User: The target is a DUF4158 domain-containing protein from Nostoc, possibly just one domain of it, and the binder is an 84-residue minibinder.

Target: MKRHWEVDELIEYWTLLPDEETLLGNKTGANRLGFAILLKFFQLEVKFPQHIRDIPKPVVVHLSKQVSVPSEEYHAYDWQGRSIKYHRAEIRSFLGFRKATVSDAQEMANWLLEQVLGHEQDVEHLEAVVIQRFRSQRIEPPTNLRINRLIRSALRTYEKNFFLF

Starting binder: QDAADKEAVMEILRLLYPIAQALFKRLQARLNANGDANDDDDDDDDDDDDEDFKLYNALFDFLDAIYEMYKRVKEELEEEERRQ

The two are predicted to dock like this:
Amino acid sequence: MKRHWEVDELIEYWTLLPDEETLLGNKTGANRLGFAILLKFFQLEVKFPQHIRDIPKPVVVHLSKQVSVPSEEYHAYDWQGRSIKYHRAEIRSFLGFRKATVSDAQEMANWLLEQVLGHEQDVEHLEAVVIQRFRSQRIEPPTNLRINRLIRSALRTYEKNFFLF
Amino acid sequence: QDAADKEAVMEILRLLYPIAQALFKRLQARLNANGDANDDDDDDDDDDDDEDFKLYNALFDFLDAIYEMYKRVKEELEEEERRQ
Repeated sequence: MKRHWEVDELIEYWTLLPDEETLLGNKTGANRLGFAILLKFFQLEVKFPQHIRDIPKPVVVHLSKQVSVPSEEYHAYDWQGRSIKYHRAEIRSFLGFRKATVSDAQEMANWLLEQVLGHEQDVEHLEAVVIQRFRSQRIEPPTNLRINRLIRSALRTYEKNFFLF
Repeated sequence: QDAADKEAVMEILRLLYPIAQALFKRLQARLNANGDANDDDDDDDDDDDDEDFKLYNALFDFLDAIYEMYKRVKEELEEEERRQ
């Protein structure tokens, strides 16, 4: 994620809309600020931040003013807790995203086999292609390990070393 | 004689792969039918804690290991033939 933000960029990308303010509900303190940060980060990156330091301080300060929570409360947000799991689920639902399933991974591997592997076999390029396709379908991309697994499955089938028994 | 052993390993791997694949496909179908393993206690960090997902990932890695071993033995056999 971009680390430097001009004032007009903070207003454009990190400002809560009225229905987003409603989504905050009755959350307070660290949970209110943490939720707002997760929401705007996901809208921008189409993934959730993993660590407190993934968010530049100017962004935290900008959002802290909008939600009327001191920016220092951000350090009290529990990145390992139960609340962040519910916050992620609420945000996915609000934005019309869902988590990838085993069926989604199977369909992606079949699509790679049929439409992509004939002209692109570099794993790093394939990872980017897969991530972009999941996002276009409003599916939160699975972990890099799971993406790597589905790509290797498709490559294995494409190579055909066993499959003509 | 090394070549004969490598050919025997390749044949064993060819026999194992479809068996492991059938088990994998049965598990995959069960996971799809039961909905996703990514339910209530499932978050972004904990997909691997579900027993069915652990087995799914293990079988996936096992299939991949069989395939990669076959490729490695085949390459070694072909290299030995080129050097002779």

What is the site like?

Reply: It is largely basic. The binder's third helix lies along target Arg149, Arg152, Ser153, Arg156 and Glu159, and its first helix reaches from target Phe165 to Val102 and Ser103. Between those helices, an aspartate-rich stretch faces target Lys85, Arg88, Arg92, Lys99 and Arg146. All structures and binding outcomes here come from computation, not measurement. Each mutant is compared with the parent, the best design up to that point.

User: What does D41E+D61S do?

Reply: Predicted affinity is lower, and the mutant has no reliable pose. In the parent, loop residue Asp41 only grazes target Lys85, while Asp61 in the third helix forms a salt bridge with target Arg149. Serine lacks the charge for that pairing, a plausible cost.

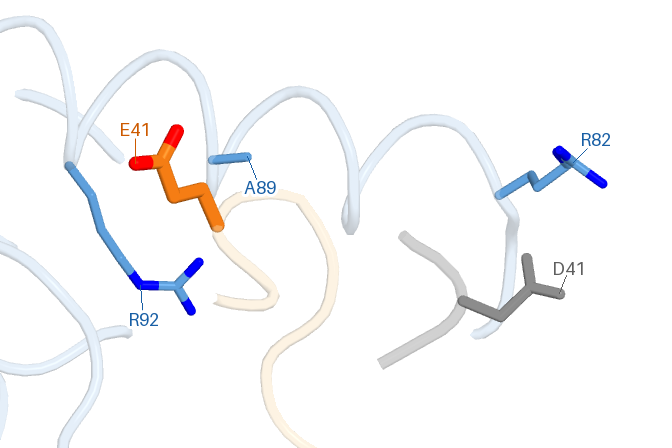
D41E, overlaid on the parent's pose near target Arg82, Ala89 and Arg92, with the old side chain gray, the new one orange and target residues blue. Throughout, dashed lines are the polar contacts of just the one model drawn; a bond that most other predictions lack is treated as absent in the text.

User: And D43R+D61M?

Reply: This is a poorer predicted binder, with no dependable placement. Binder Asp43, in the loop, rests against target Lys85, where arginine would put like charges together. Methionine also removes the acid facing target Arg149, so either change could be responsible.

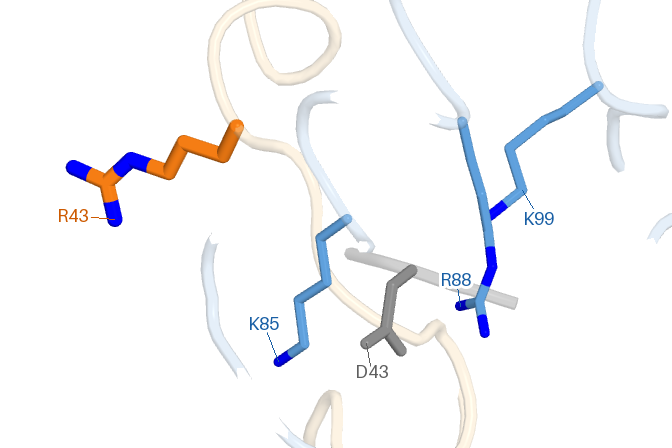
D43R, overlaid on the parent's pose near target Lys85, Arg88 and Lys99.

User: How does D36L+F60Y+D61Q fare?

Reply: It is inferior by the score, and its pose is uncertain. Binder Asp36 only brushes target Thr101, but Phe60 lies against target Arg149 and Ser153, where an added hydroxyl may fit badly. Glutamine again neutralizes binder position 61, a recurring suspect, though never changed alone.

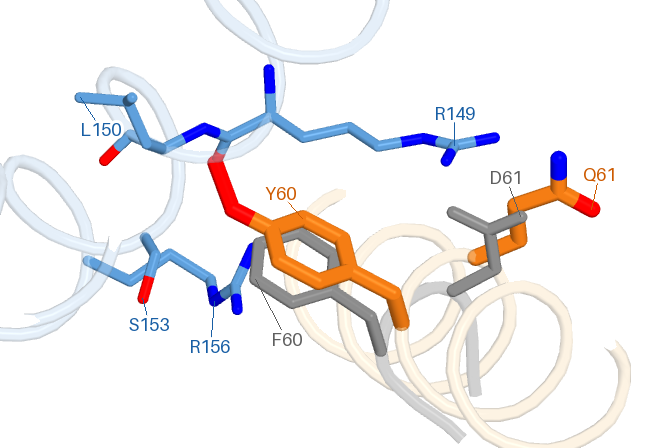
F60Y and D61Q with target Arg149, Leu150, Ser153 and Arg156.

User: What about Q28N+L31K+D43N?

Reply: The model rates it less likely to bind and cannot place it firmly. In the binder's first helix, Gln28 skims target Val102 and Gln106, and Leu31 sits against Val102. Lysine would bring charge to that nonpolar contact, while Asn43 removes an acid beside target Lys85. Both may hurt.

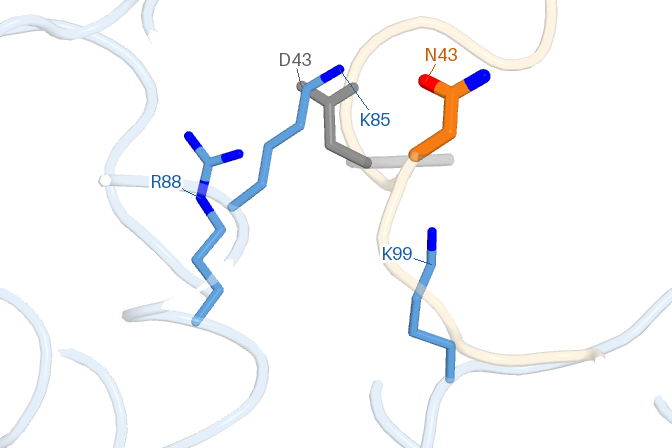
D43N with target Lys85, Arg88 and Lys99.

User: What happens with Y17L+Y70R?

Reply: Predicted affinity is lower, and no clear pose emerges. Binder Tyr17, in the first helix, leans on target Arg156 and hydrogen-bonds to it, and leucine offers neither ring nor hydroxyl. Binder Tyr70 has no persistent contact here, though arginine would add positive charge near a basic target.

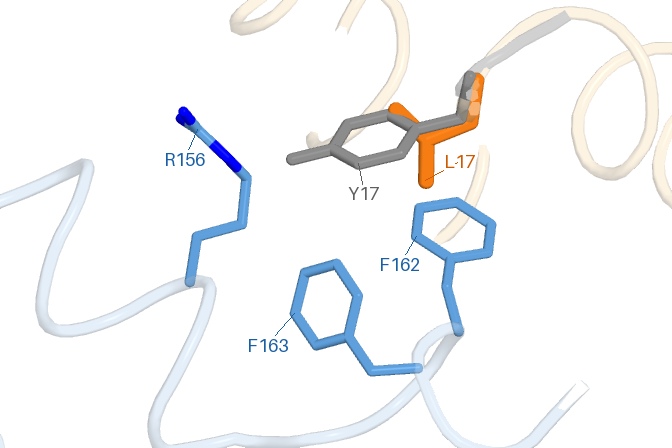
Y17L, overlaid on the parent's pose near target Arg156, Phe162 and Phe163.

User: And G35Q+D48E+N57Y?

Reply: This is a better predicted binder and becomes the parent. Binder Gly35 had no lasting contact, whereas Gln35 nestles against target Thr101 and Val102 and hydrogen-bonds to the Val102 backbone. Binder Asn57 touched and hydrogen-bonded to target Arg149. Tyr57 lies against both Arg149 and Arg146, hydrogen-bonding to the latter, which Glu48 now grazes.

Binder Asp46 loses its salt bridge to target Lys85, but the larger side chains at 35 and 57 probably cover enough new surface to compensate.

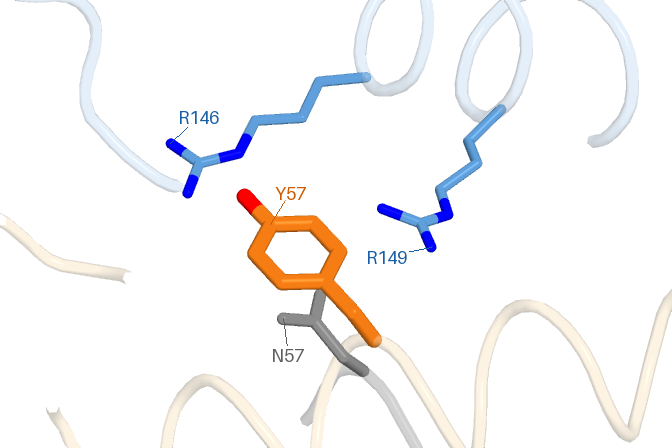
N57Y with target Arg146 and Arg149.

User: What does D43E+Y67L do?

Reply: It is far inferior by the score, without a trustworthy pose. Binder Tyr67, in the third helix, spans target Arg156, Glu159 and Phe162 and hydrogen-bonds to Glu159. Leucine loses that reach and the hydroxyl. Binder Asp43 only skirts target Lys85, Tyr86 and Ala89, so suspicion falls mainly on Y67L.

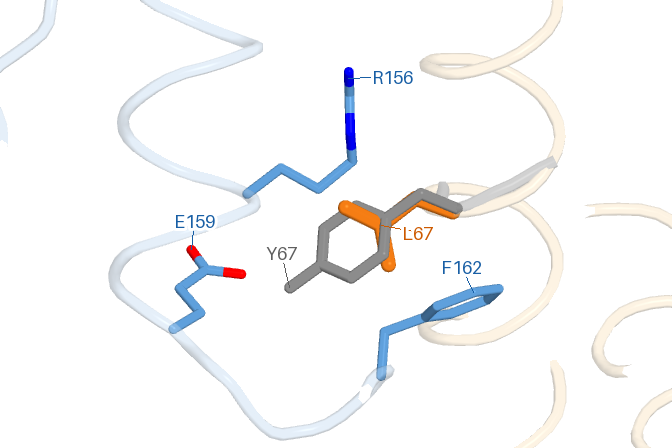
Y67L, overlaid on the parent's pose near target Arg156, Glu159 and Phe162.

User: How about N32I+D43E?

Reply: Predicted affinity is higher, so both changes carry forward. Binder Ile32 keeps Asn32's contact with target Val102 and Ser103, giving up a hydrogen bond to the Ser103 backbone for a nonpolar surface that may suit the valine. The longer Glu43 reaches target Tyr86 and hydrogen-bonds to it. Elsewhere, binder Asp44 settles against target Lys99 and Gln28 leaves target Val102. Either change could account for the gain.

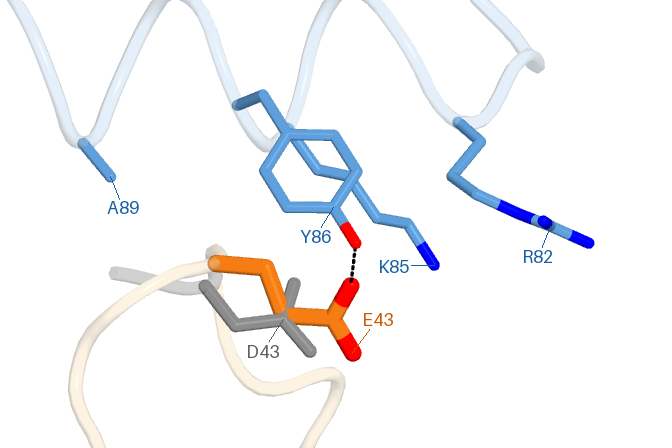
D43E with target Arg82, Lys85, Tyr86 and Ala89.

User: And Y17D+Y67L+K74Y?

Reply: By the model it is much less likely to bind, and its position is unresolved. Binder Tyr17 hydrogen-bonds to target Arg156, Tyr67 does so to target Glu159 and Asn161, and both touch target Phe162. Losing both rings probably undermines this end of the interface. Binder Lys74 has no regular contact, and its replacement cannot be judged here.

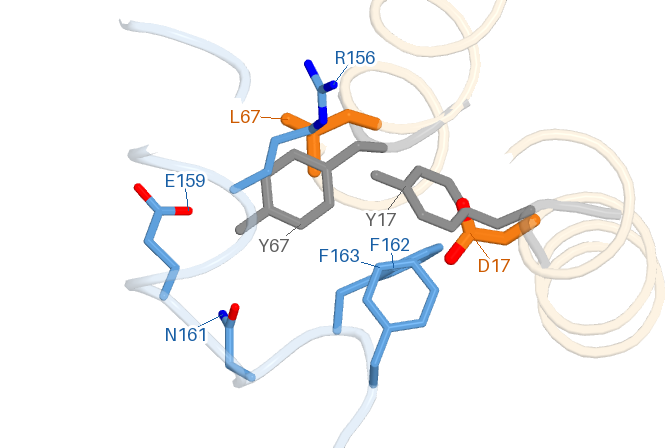
Y67L and Y17D, overlaid on the parent's pose near target Arg156, Glu159 and Phe162.

User: What comes of D47N+F53I+F60L?

Reply: The result is a poorer predicted binder with a shifted pose. Binder Asn47 loses Asp47's salt bridge to target Arg146. Ile53 only brushes target Val102, which Phe53 pressed against, and Leu60 keeps target Arg149 but not Ser153. New contacts appear, including binder Tyr57 with target Leu150, but Asp44 loses its bridge to target Arg92. Less charge and smaller side chains seem to loosen the fit.

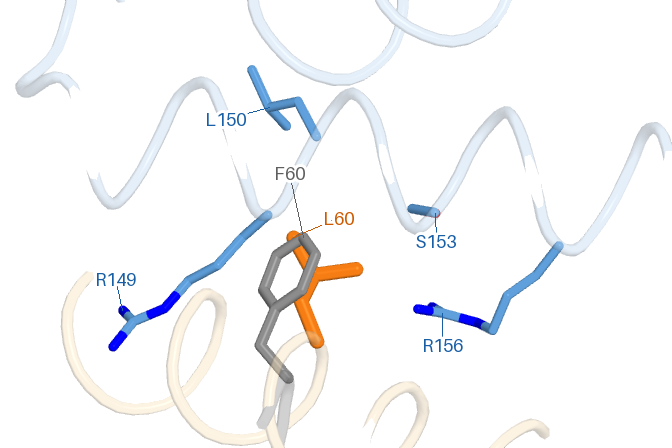
F60L with target Arg149, Leu150, Ser153 and Arg156.

User: And E75Y+R83A?

Reply: Predicted affinity is about the same, and the parent stays. Both positions lie late in the binder's third helix and make no consistent target contact before or after, which probably explains the indifference.

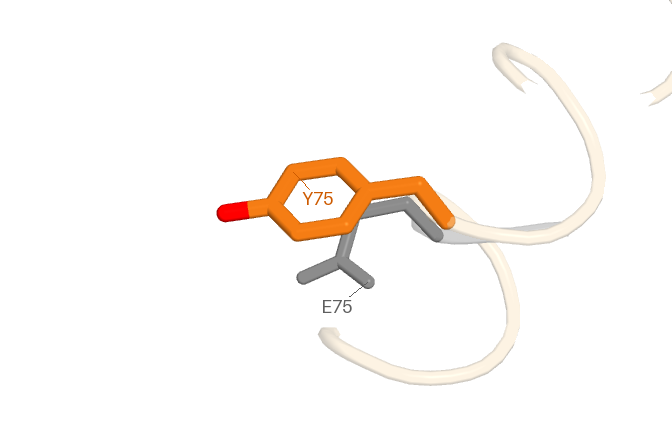
E75Y, with no target residue near enough to be drawn.

User: What about F53W+F60D?

Reply: Predicted affinity is much lower. Binder Trp53 still rests on target Val102. Asp60 exchanges the ring's contact with target Arg149 and Ser153 for salt bridges to Arg149 and Arg156. Meanwhile binder Gln35 stops pressing on target Val102, and Asp44 loses its pairing with target Arg92. Charge may be a poor substitute for the ring, or the bulkier tryptophan may disturb its neighbors.

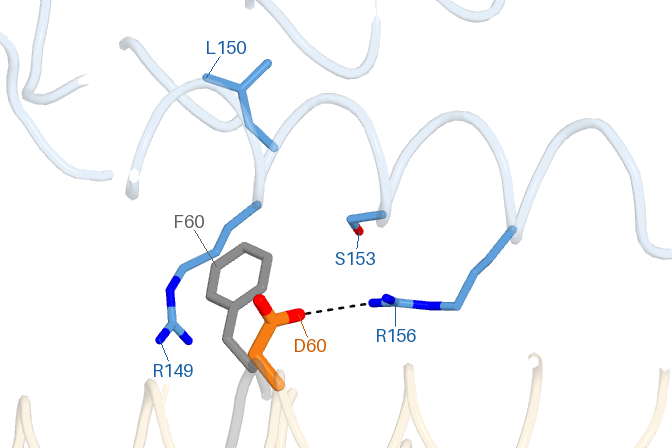
F60D with target Arg149, Leu150, Ser153 and Arg156.

User: How does D44S+D61E do?

Reply: It is a far poorer predicted binder. Asp44, in the binder's second helix, forms salt bridges with target Arg88, Arg92 and Lys99 and touches Lys85, and serine retains none of this. Binder Glu61 keeps target Arg149 and adds Arg152, though binder Lys71 loses its bridge to target Glu159. Removing the acid from that basic cluster is the likelier cause.

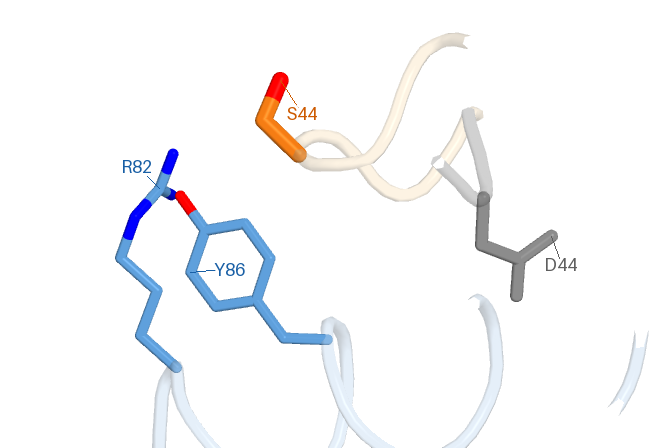
D44S near target Arg82 and Tyr86, with the parent overlaid on the mutant's pose.

User: And Y17D+Y57F+Y67L?

Reply: By the score it is greatly inferior, and no convincing pose appears. The binder again loses the tyrosines that engage target Arg156, Glu159 and Phe162. Phe57 also lacks the hydroxyl that bonds to target Arg146, but its cost is unclear, since the other two changes already accompanied a large predicted drop.

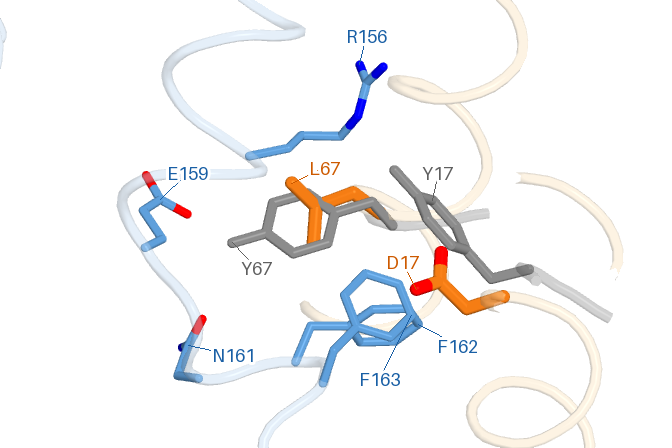
Y67L and Y17D, overlaid on the parent's pose beside target Arg156, Glu159, Asn161 and Phe162.

User: What does R14K+K74Y do?

Reply: The model finds it more likely to bind, making it the new parent. Binder Lys14 keeps Arg14's contact with target Phe165 and adds a hydrogen bond to the Leu164 backbone. Binder Tyr74 lies against target Phe163 and Leu164, where lysine made no lasting contact.

Nearby, binder Tyr70 now touches target Phe163 and bonds to its backbone, and Tyr67 reaches target Lys160, although Asp44 eases off target Lys99. The pair appears to improve the hold on the target's hydrophobic tail.

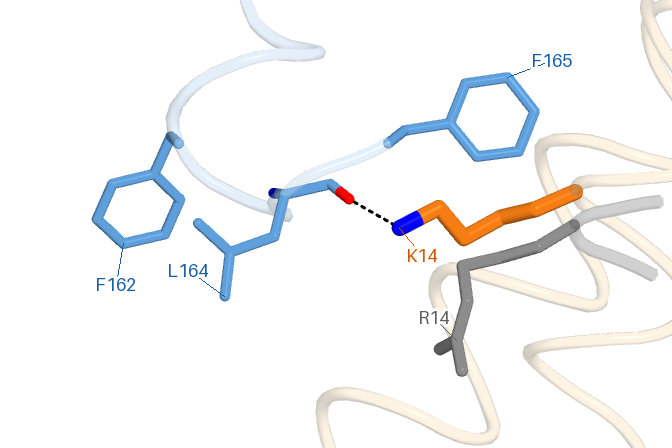
R14K with target Phe162, Leu164 and Phe165.

User: And Q28R+Q35K+Y74F?

Reply: This mutant is inferior by the score. Binder Arg28 preserves the hydrogen bond to target Gln106 and adds contact with Val102, while Phe74 still covers target Phe163 and Leu164. Binder Lys35, however, loses glutamine's contact with target Thr101 and its bond to the Val102 backbone. That is the most visible cost, though the added positive charge may also matter.

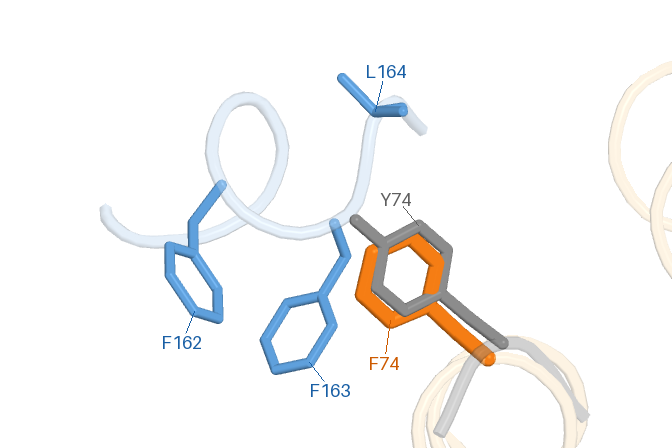
Y74F with target Phe162, Phe163 and Leu164.

User: What about F60D+Y67L?

Reply: Predicted affinity is lower. Binder Asp60 again trades ring contact for salt bridges to target Arg149 and Arg156. Leu67 still touches target Arg156, Lys160 and Phe165 but loses Glu159. Binder Asp61 gains a bridge to target Arg152, yet Lys14 and Tyr17 lose their hydrogen bonds to target Leu164 and Arg156, and Tyr56 leaves target Val102. Extra ion pairs apparently do not repay these losses.

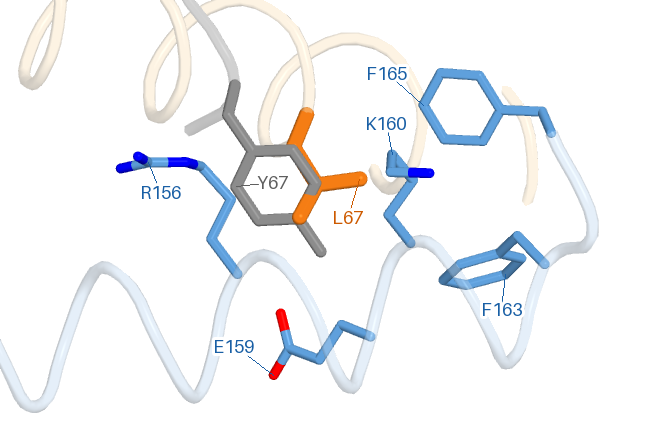
Y67L with target Arg156, Glu159, Lys160, Phe163 and Phe165.

User: And M10L+E75Y?

Reply: By the model, it is less likely to bind. Binder position 10 stays clear of the target either way. Glu75 touches target Phe163 in this parent, as does Tyr75. Binder Tyr67 gains contact with Phe163 and Glu43 bonds to target Tyr86, but Lys14, Tyr70 and Tyr74 lose bonds or contact with target Leu164. Tyr75, present earlier in a neutral mutant, may disturb the tail now that they touch, though M10L could also contribute.

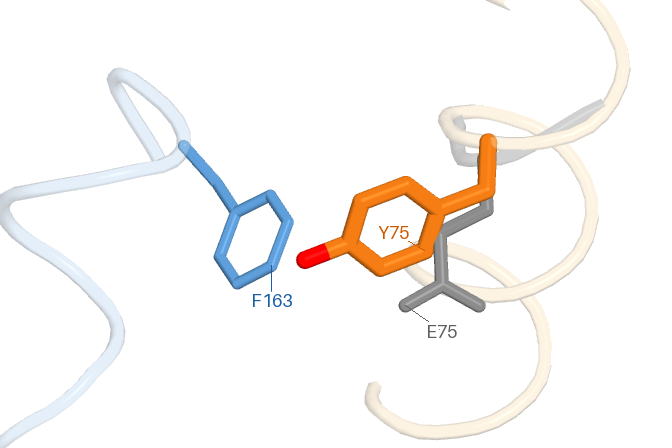
E75Y with target Phe163.

User: Which design is best overall?

Reply: The one carrying R14K+N32I+G35Q+D43E+D48E+N57Y+K74Y. It is a far better predicted binder than the start, and its modelled interface is confident.

Final binder: QDAADKEAVMEILKLLYPIAQALFKRLQARLIANQDANDDDDEDDDDEDDEDFKLYYALFDFLDAIYEMYKRVYEELEEEERRQ

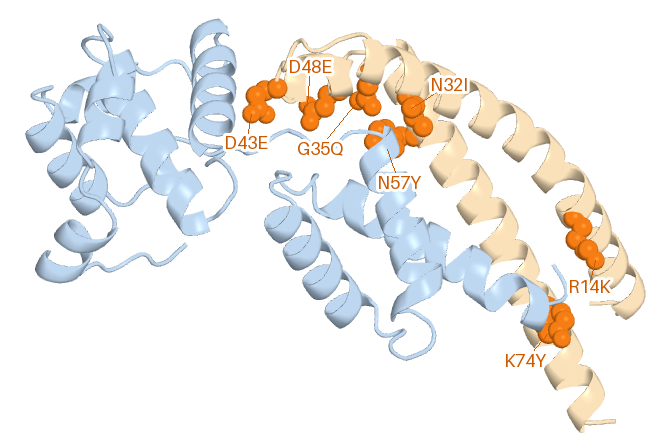
The final complex, with the target pale blue, the binder pale orange and side chains that differ from the start shown as orange spheres.

User: What does this target want from a binder?

Reply: The predictions favor a mix of acids and aromatic rings along its arginine-rich helix, although grouped changes leave individual contributions uncertain. Binder Asp47, Asp61, Asp64 and Glu68 pair with target Arg146, Arg149, Arg152 and Arg156, and binder Lys71 answers target Glu159. Among them, binder Phe60 and the tyrosines at 17, 57 and 67 supply broad contact, with the hydroxyls adding hydrogen bonds.

At the target's tail, from Phe163 to Phe165, the predictions favor binder rings at 70 and 74 and a backbone-bonding lysine at 14. Around target Val102, they favor nonpolar contact from binder Ile32, Phe53 and Tyr56, with glutamines at 28 and 35 for hydrogen bonds.

They argue against replacing the binder's rings at 17, 60 and 67 with leucine or aspartate, putting lysine at 31 or 35, and neutralizing Asp47 or Asp61. Asp44 also looks worth keeping, although its contacts are not persistent in the final model. Even on this basic surface, the predictions disfavor giving up a well-seated ring for more salt bridges.